The target is a nitroreductase from Actinomycetota, with the sequence: MGSSKHPNATPETPMLIPGKVEDFLNKYFAPFANASAKKMPFFSVVKHVGRTSGKAYETPVSSFQKGNVLAIGLVHGKTNWAKNVLAAGEADVKLPKGKVVHITNPRIVPVRSNAPELPRQAQAMLKRSAVFAADIV

The starting binder is a 67-residue miniprotein, with the sequence: MEEFWRLMLPHAYRVRRKIRRAIVAAGGNDPELDELLRLANQTIAMFKRILRNPRLQRTPAPQGFGQ

In silico complex, binder last:
């Protein structure tokens, strides 16, 4: 598999899908999948800016919240949206049902970390993946 | 969440159909198209497994396809 060579995979942020399948999904599914997910009330939408291009992007994600901590499992590794938000240090996120919040202090919680401050669902995901975490202000 | 995956599987069949048509148009001897067909079949199998297993549907798999 190509996952160890994939730019989104590191030892701390593994990819749970083989790299060739991930690249295939990115090429042939991403526009349809992202458009579909944005219409559904189950997903949050991360608004981020390309760290090289400066272009605005919106990426649907599954998020969990505990107190002011927002957490997103990184099943696809350290993807471009995560890299963009880390580089910017902040982002707006449209939560399920439409409320827009601002997040700061973006950080990667490595796979298999003990992180009791995270929502329980995100803690469970740490068994197999990293988690992107940030603070809602 | 099941609603998302119910959309993904038909889309996967449409993508595979386009690949199969491209293979026919190329005369059936394009190894790059053969690899795309294999990947499409792997993707279909993955989506079928997700649809059959409610525990897998709770995994936040649609996170940032391509972005």
């Amino acid at each position: 598999m190509g996952s160890s060579k994939h730019p989104n995979a590191t030892p701390e942020t593994p990819m749970l899908i083989p790299g060739k399948v991930e690249d295939f999904l990115n090429k042939y599914f991403a526009p349809f999948a992202n458009a579909s997910a944005k219409k559904m009330p189950f997903f949050s939408v991360v608004k981020h800016v390309g760290r090289t291009s400066g272009k605005a992007y919106e990426t649907p994600v599954s998020s969990f919240q505990k107190g002011n901590v927002l957490a997103i499992g990184l099943v696809h590794g350290k993807t471009n949206w995560a890299k963009n938000v880390l580089a910017a240090g902040e982002a707006d996120v449209k939560l399920p049902k439409g409320k827009v919040v601002h997040i700061t202090n973006p950080r990667i919680v490595p796979v298999r970390s003990n992180a009791p401050e995270l929502p329980r669902q995100a803690q469970a995901m740490l068994k197999r993946s990293a988690v992107f975490a940030a603070d809602i202000v | 969440m099941e609603e998302f995956w119910r959309l993904m599987l038909p889309h996967a069949y449409r993508v595979r159909r386009k690949i199969r048509r491209a293979i026919v148009a190329a005369g059936g001897n394009d190894p790059e198209l053969d690899e795309l067909l294999r990947l499409a079949n792997q993707t279909i199998a993955m989506f079928k497994r997700i649809l059959r297993n409610p525990r897998l549907q709770r995994t936040p798999a649609p996170q940032g396809f391509g972005q």

The site centres on a helical stretch of the target that presents Phe24, Leu25, Tyr28, Phe29, Phe32 and Ala33. The binder's first two helices cover this hydrophobic face, while its C-terminal loop runs past target Pro60, Ser62, Val75 and His76. All structures and outcomes described here are computed predictions, and no binding was measured. Each design is made from the best one so far, called the template, and compared with it.

With Pro60Thr in place, predicted binding rises. At the start of the binder's C-terminal loop, proline lies against target Ser62, Val75 and Met125, whereas threonine only grazes target Val75. Its neighbours take over: binder Arg58 gains a backbone hydrogen bond to target Ser62, binder Ala61 meets the same serine, and binder Thr59 reaches target Met125. Removing the proline ring may let this segment settle more favorably. The design becomes the template.

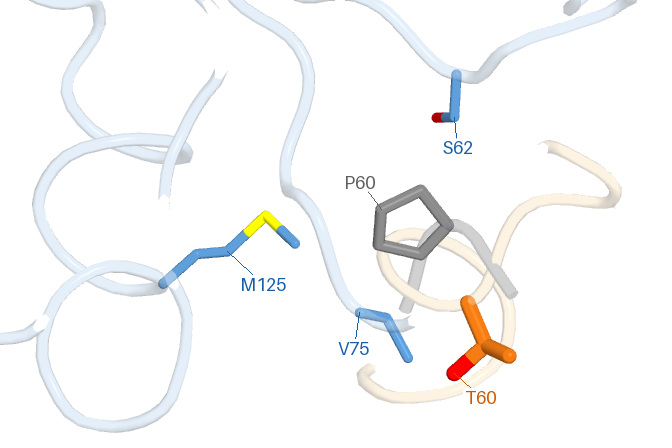
Pro60Thr beside target Ser62, Val75 and Met125, with the old side chain in gray, the new one in orange and target residues in blue. Dashes in these pictures mark polar contacts in a single prediction; the text counts only contacts that most of the models share.

The likely effect of Leu36Arg with Gly66Ser is that predicted binding gets stronger. In binder helix 2, leucine contacts target Phe24 and Tyr28. Arginine stays against the tyrosine and adds a hydrogen bond to it, despite the nearby positive charge of target Lys27. In the loop, serine supplies a hydrogen bond to target Thr59 where glycine made only glancing contact. Either replacement could account for the gain, and both are carried forward.

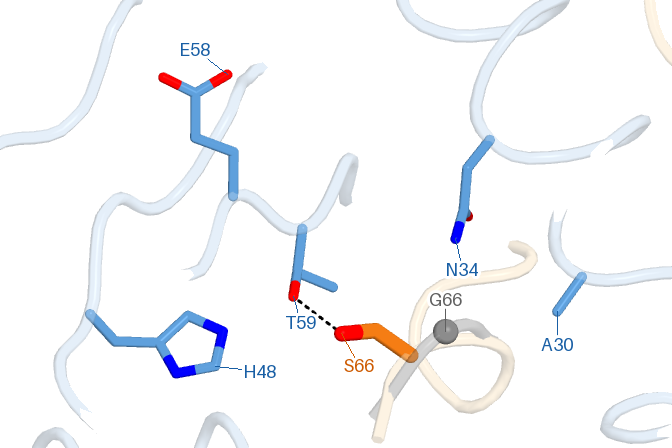
Gly66Ser with target Ala30, Asn34 and Thr59.

Predicted affinity after Glu3Asp, Ala12Leu, Gln63Arg and Ser66Asn stands far below that of the template. In binder helix 1, the shorter Asp3 loses target Met40, and Leu12 puts more bulk against target Phe29. In the binder's loop, Arg63 trades a hydrogen bond to target Gly73 for one to target Asn26 and a salt bridge with target Glu22, while Asn66 leaves target Thr59 for target Tyr57. Crowding at binder position 12 is a plausible cause, though it is not isolated here.

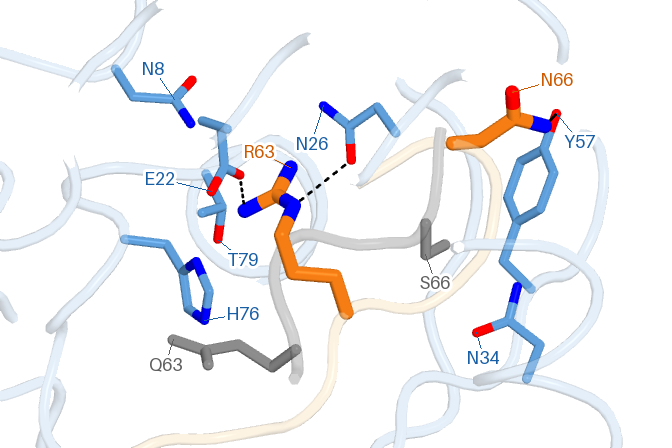
Gln63Arg and Ser66Asn with target Glu22, Asn26, Tyr57 and His76.

If Arg36Ile were made, binding would be expected to suffer severely. Arginine lies along target Tyr28 and hydrogen bonds to it, but isoleucine scarcely reaches either that ring or target Phe24. A short, branched side chain appears to suit this position poorly, even beside an aromatic surface. The template keeps Arg36.

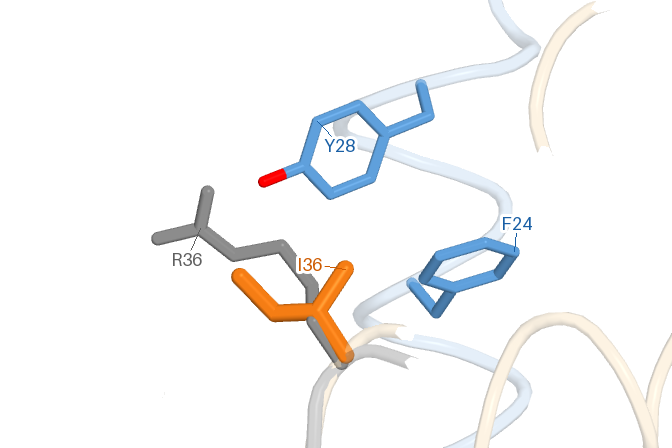
Arg36Ile with target Phe24 and Tyr28.

With Leu7Gln, Glu35Arg, Pro62Asn and Gln63Met in place, modelled binding falls sharply. Binder Gln7 gives up target Met40 and hydrogen bonds to target Ser36, and the charge reversal at binder position 35 removes the salt bridge with target Lys20. Binder Asn62 leaves target Phe43 and bonds to the backbone of target Ser62 and Gly73, while binder Met63 reaches target Ile17. The new contacts apparently fail to make up for the lost charge pair and nonpolar contacts, and no replacement is kept.

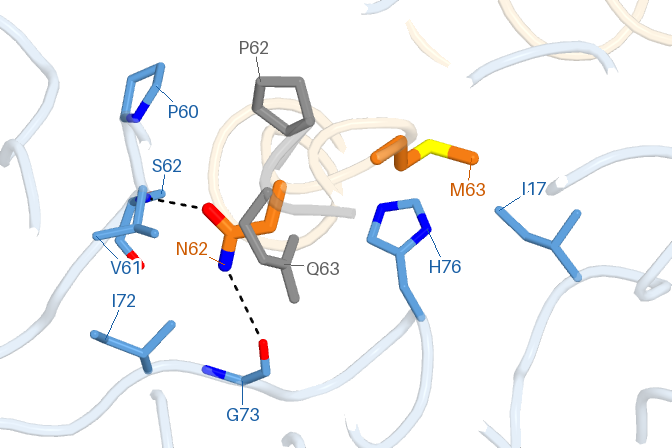
Gln63Met and Pro62Asn with target Ile17, Ser62, Gly73 and His76, the old binder superimposed on the new pose.

The likely effect of Met1Leu, Arg36Trp, Phe65Leu and Gln67Val is that predicted binding gets much weaker. In the template, Met1 rests against target Phe42 and Phe43, Arg36 bonds to target Tyr28, and Phe65 sits among target Leu25, Phe29, Ala30 and Ala33; binder Gln67 is peripheral. The altered binder cannot be placed reliably on the target, so there are no new contacts to interpret and no single replacement can be blamed.

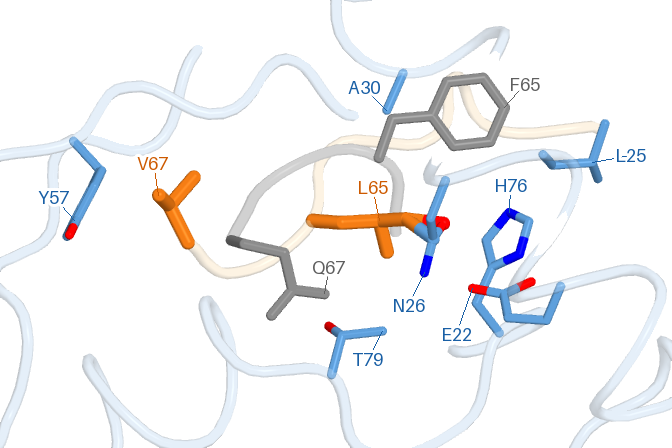
Phe65Leu and Gln67Val with target Leu25, Asn26, Ala30 and Tyr57.

Computed affinity after Arg38Asp, Arg55Phe, Thr60Tyr and Gln63Glu stands above that of the template. In binder helix 3, Phe55 meets target Ala124, where arginine had no stable partner. Binder Tyr60 spans target Ile17 and Val75, nonpolar side chains that suit an aromatic ring. Binder Glu63 loses the hydrogen bond to target Gly73 but keeps target His76 and adds target Trp81, while binder position 38 has no lasting contact before or after. Nearby, binder Arg58 gains hydrogen bonds to target Ser62 and Ser63, and binder Thr59 meets target Phe64. The broader interface plausibly explains the gain, and all four replacements enter the template together.

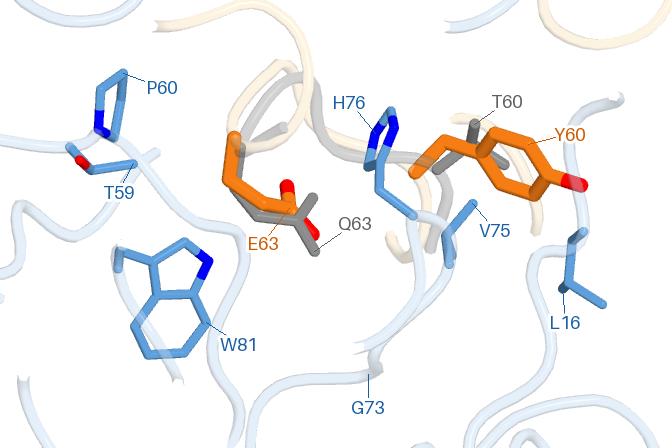
Gln63Glu and Thr60Tyr with target Gly73, Val75, His76 and Trp81.

If Phe47Ser and Phe55Met were made, binding would be expected to weaken. Binder Phe47, in helix 2, covers target Leu25 and Phe29, and binder Phe55 touches target Ala124. Neither new side chain holds a steady contact, and binder Arg58 and Thr59 also lose interactions with target Ser62 and Phe64. Reduced burial of nonpolar surface is a reasonable explanation, although the share of each replacement is unknown.

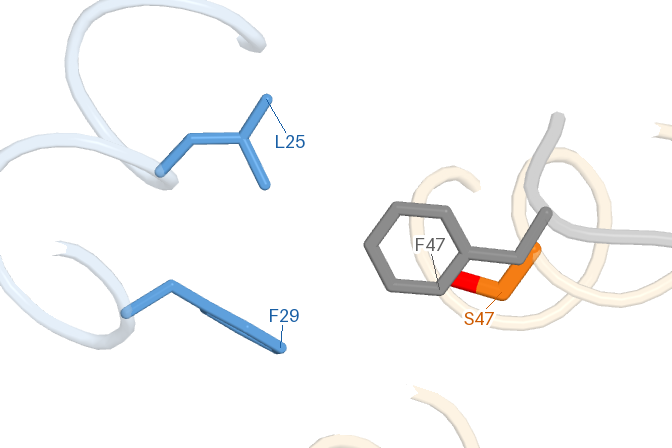
Phe47Ser with target Leu25 and Phe29.

With Glu3Phe and His11Asn in place, predicted binding stays about level. Binder Phe3 contacts target Met40, as glutamate did. Binder Asn11 remains against target Phe29 and Phe32 but lacks the histidine's hydrogen bond to the backbone of target Tyr28. That bond seems dispensable, unless the accompanying changes offset its loss. The template is unchanged.

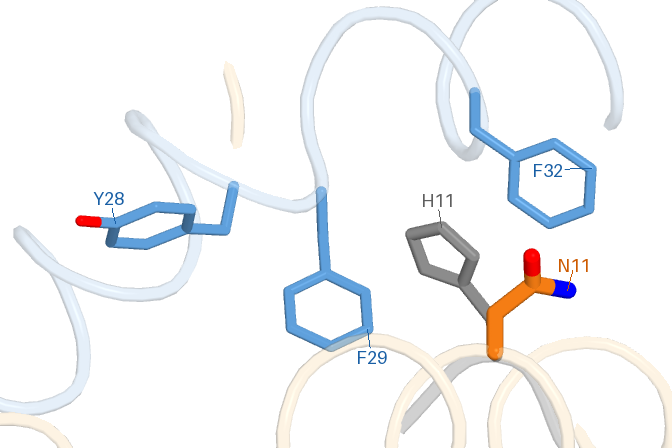
His11Asn with target Tyr28, Phe29 and Phe32.

The likely effect of Thr59Val is that modelled binding gets neither stronger nor weaker. Valine has nearly the shape of threonine and makes the same contacts from binder helix 3 to target Phe64 and Met125, which suggests that the hydroxyl matters little. Binder Phe55 slips away from target Ala124 without evident cost. The template retains Thr59.

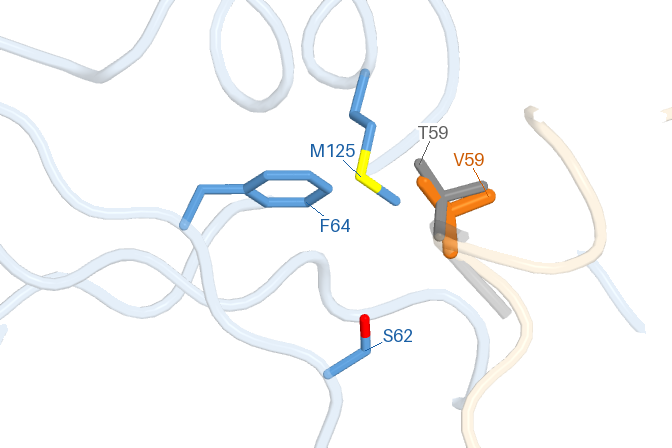
Thr59Val with target Ser62, Phe64 and Met125.

Predicted affinity after Leu39Ala and Phe47Arg stands far below that of the template. Both lie in binder helix 2. Alanine still touches target Val21 and Phe24 but no longer reaches target Lys20. Arginine keeps target Phe29, loses target Leu25 and brings a charge onto a hydrophobic patch. Contacts near the binder's N-terminus with target Met40 and Phe42 also disappear. Poorer nonpolar coverage probably contributes, through either replacement or both.

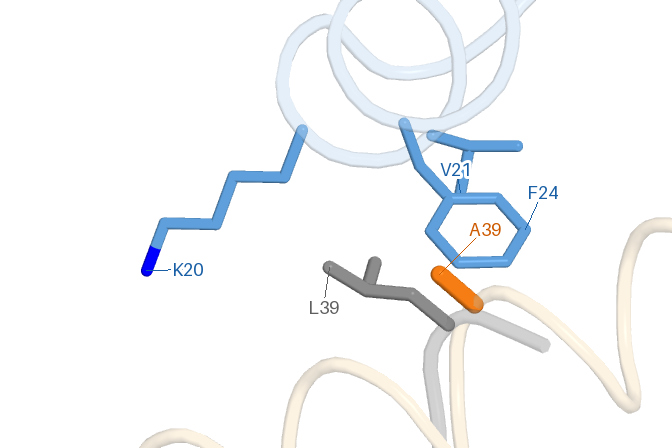
Leu39Ala with target Lys20, Val21 and Phe24.

If Thr43Val, Arg58Phe, Gly64Asp and Ser66Ala were made, binding would be compromised, according to the prediction. Binder Val43 adds target Leu25 to its contacts with target Phe24 and Phe29, binder Asp64 meets target His76, and binder position 66 is only loosely engaged with either side chain. The clearest loss is at binder position 58, where phenylalanine preserves the backbone bond to target Ser62 but cannot make arginine's side-chain bonds to target Ser62 and Ser63, and also loses target Phe64. This may drive the decline, though it is not tested alone.

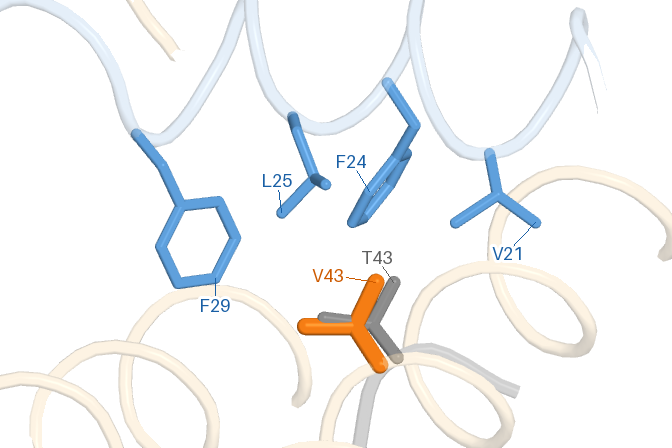
Thr43Val with target Val21, Phe24, Leu25 and Phe29.

With Leu7Asp, Val15Met, Phe55Gln and Phe65Asn in place, computed binding falls steeply. Binder Asp7 only brushes target Phe32 and Met40, which leucine covered; binder Met15 loses target Phe29, and binder Gln55 loses target Ala124. Binder Asn65 leaves the pocket formed by target Leu25, Ala30, Ala33 and His76 for target Asn26 and Asn80. The result is consistent with polar groups being poor substitutes on these largely nonpolar surfaces.

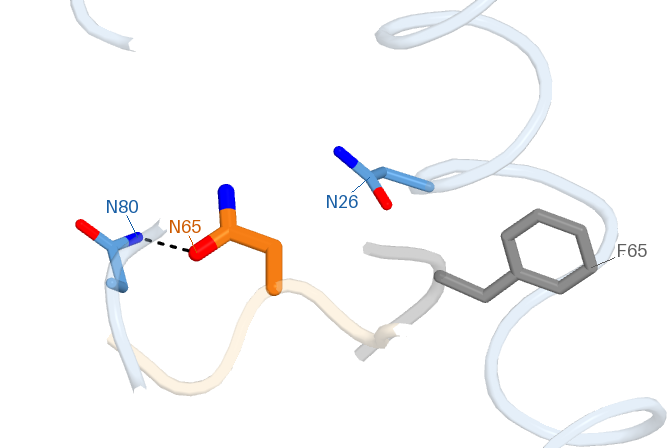
Phe65Asn with target Asn26 and Asn80, the old binder superimposed on the new pose.

The likely effect of Phe65Tyr is that predicted binding remains much the same. Tyrosine occupies the same pocket among target Leu25, Ala30, Ala33 and His76, and binder Gln67 gains a hydrogen bond to target Asn80. The pocket appears to accept an added hydroxyl when the ring is preserved. The template keeps Phe65.

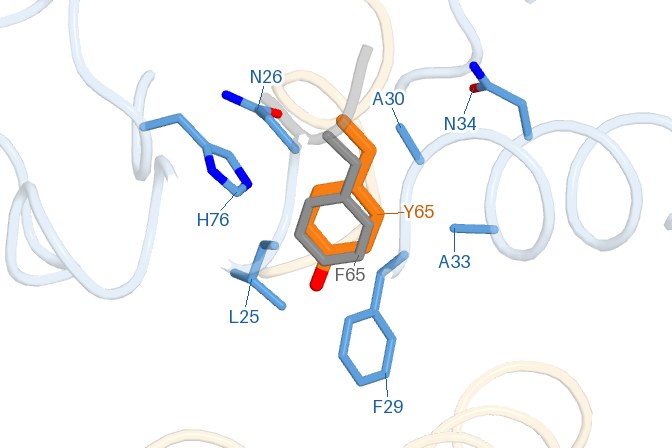
Phe65Tyr with target Leu25, Ala30, Ala33 and His76.

Modelled affinity after Ile19Leu stands about level with that of the template. Either isomer reaches target Phe24 from binder helix 1, and isoleucine is retained. Binder Arg36 loses its contacts with target Phe24 and Tyr28 here, including the hydrogen bond, without an apparent penalty. Those contacts alone therefore do not explain the large effect of Arg36Ile.

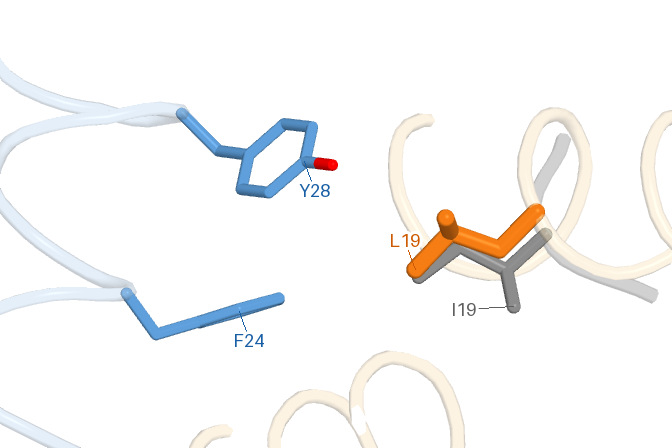
Ile19Leu with target Phe24 and Tyr28.

If Ala12Met were made, binding would be expected to deteriorate greatly. Alanine in binder helix 1 sits directly against target Phe29, and methionine extends to target Phe24 as well. Although some other contacts form, helix 1 loses those from its Phe4 to target Ser36, its Leu7 to target Met40 and its Val15 to target Phe29. The larger side chain probably acts as a wedge that shifts the helix, an interpretation that also fits the design containing Ala12Leu. Alanine stays.

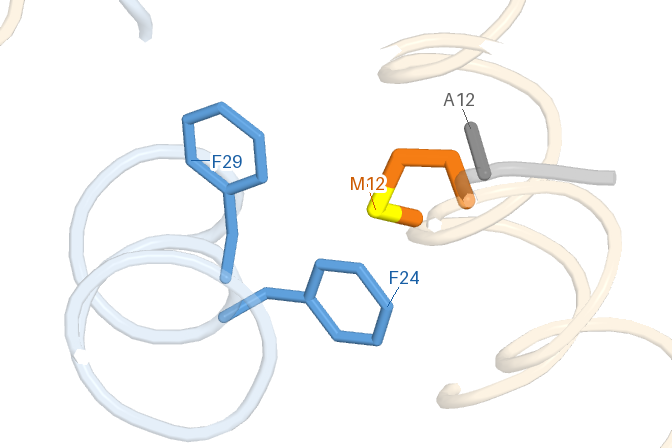
Ala12Met with target Phe24 and Phe29.

With Met1Glu, Val15Ile, Leu39Gly and Phe65Gln in place, predicted binding falls a long way. Binder Glu1 loses target Phe43, and binder Gly39 gives up nearly all of leucine's contact with target Lys20, Val21 and Phe24. Binder Gln65 leaves the phenylalanine's pocket for target Asn26. Binder Ile15 adds target Phe24 and binder Asp38 pairs with target Lys20, but these gains seem too small to offset the lost hydrophobic contact.

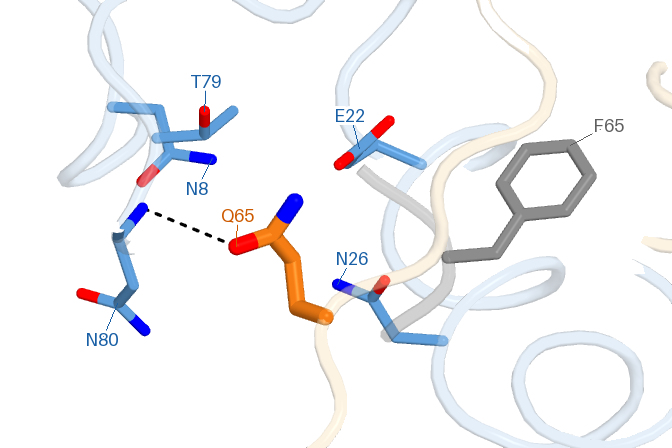
Phe65Gln with target Glu22, Asn26, Thr79 and Asn80, the old binder superimposed on the new pose.

The likely effect of Ala40Asp with Phe47Ile is that computed binding gets neither stronger nor weaker. Binder Asp40 touches target Phe24 as alanine did, while binder Ile47 loses target Leu25 and only skims target Phe29. Binder Thr43 shifts from target Phe24 to target Leu25. The contacts do not readily explain this tolerance, but it suggests that binder position 47 need not be aromatic. Neither replacement is adopted.

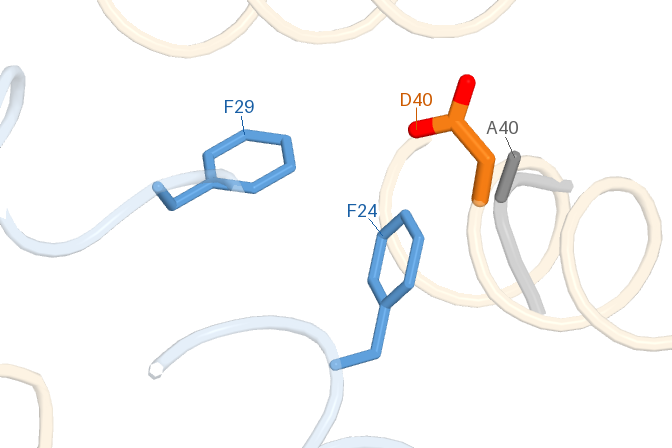
Ala40Asp with target Phe24 and Phe29.

The best design overall carries Leu36Arg, Arg38Asp, Arg55Phe, Pro60Tyr, Gln63Glu and Gly66Ser. It is predicted to bind far better than the starting binder, through a confidently modelled interface, and has the sequence: MEEFWRLMLPHAYRVRRKIRRAIVAAGGNDPELDERLDLANQTIAMFKRILRNPFLQRTYAPEGFSQ

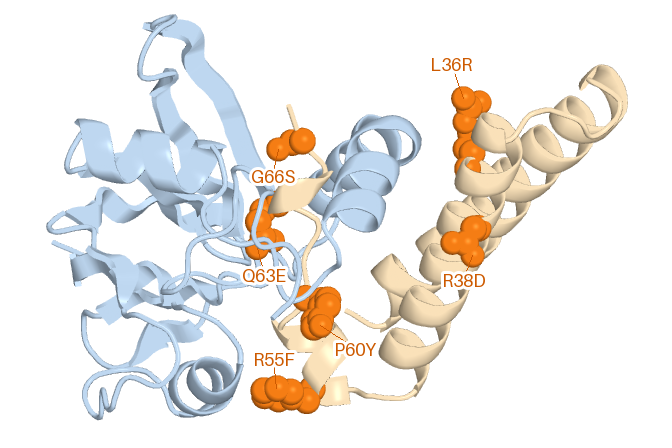
The final complex, with the target in pale blue, the binder in pale orange and the side chains that differ from the start as orange spheres.

The predictions favor a binder that fits closely over the target's hydrophobic face from Phe24 to Phe43, using binder Phe4, Leu7, Val15 and Leu39, with a small alanine at position 12. Binder position 47 tolerates phenylalanine or isoleucine, and position 65 is best served by phenylalanine or tyrosine. At the edge of this face, the favored binder has Arg36 beside target Tyr28 and Glu35 opposite target Lys20. It extends the interface with Arg58 bonded to target Ser62 and Ser63, threonine or valine at binder position 59, and a residue other than proline at position 60, with binder Tyr60, Phe55, Glu63 and Asp38 supported only as a group.

The clearest changes to avoid in the binder are added bulk at position 12 and isoleucine at position 36, since Ala12Met and Arg36Ile each sharply lower predicted binding alone. Designs with several replacements also argue, less directly, against shrinking Leu39, reversing the charge of Glu35, removing Arg58, placing polar side chains at positions 7 or 47, and giving up the aromatic ring at position 65.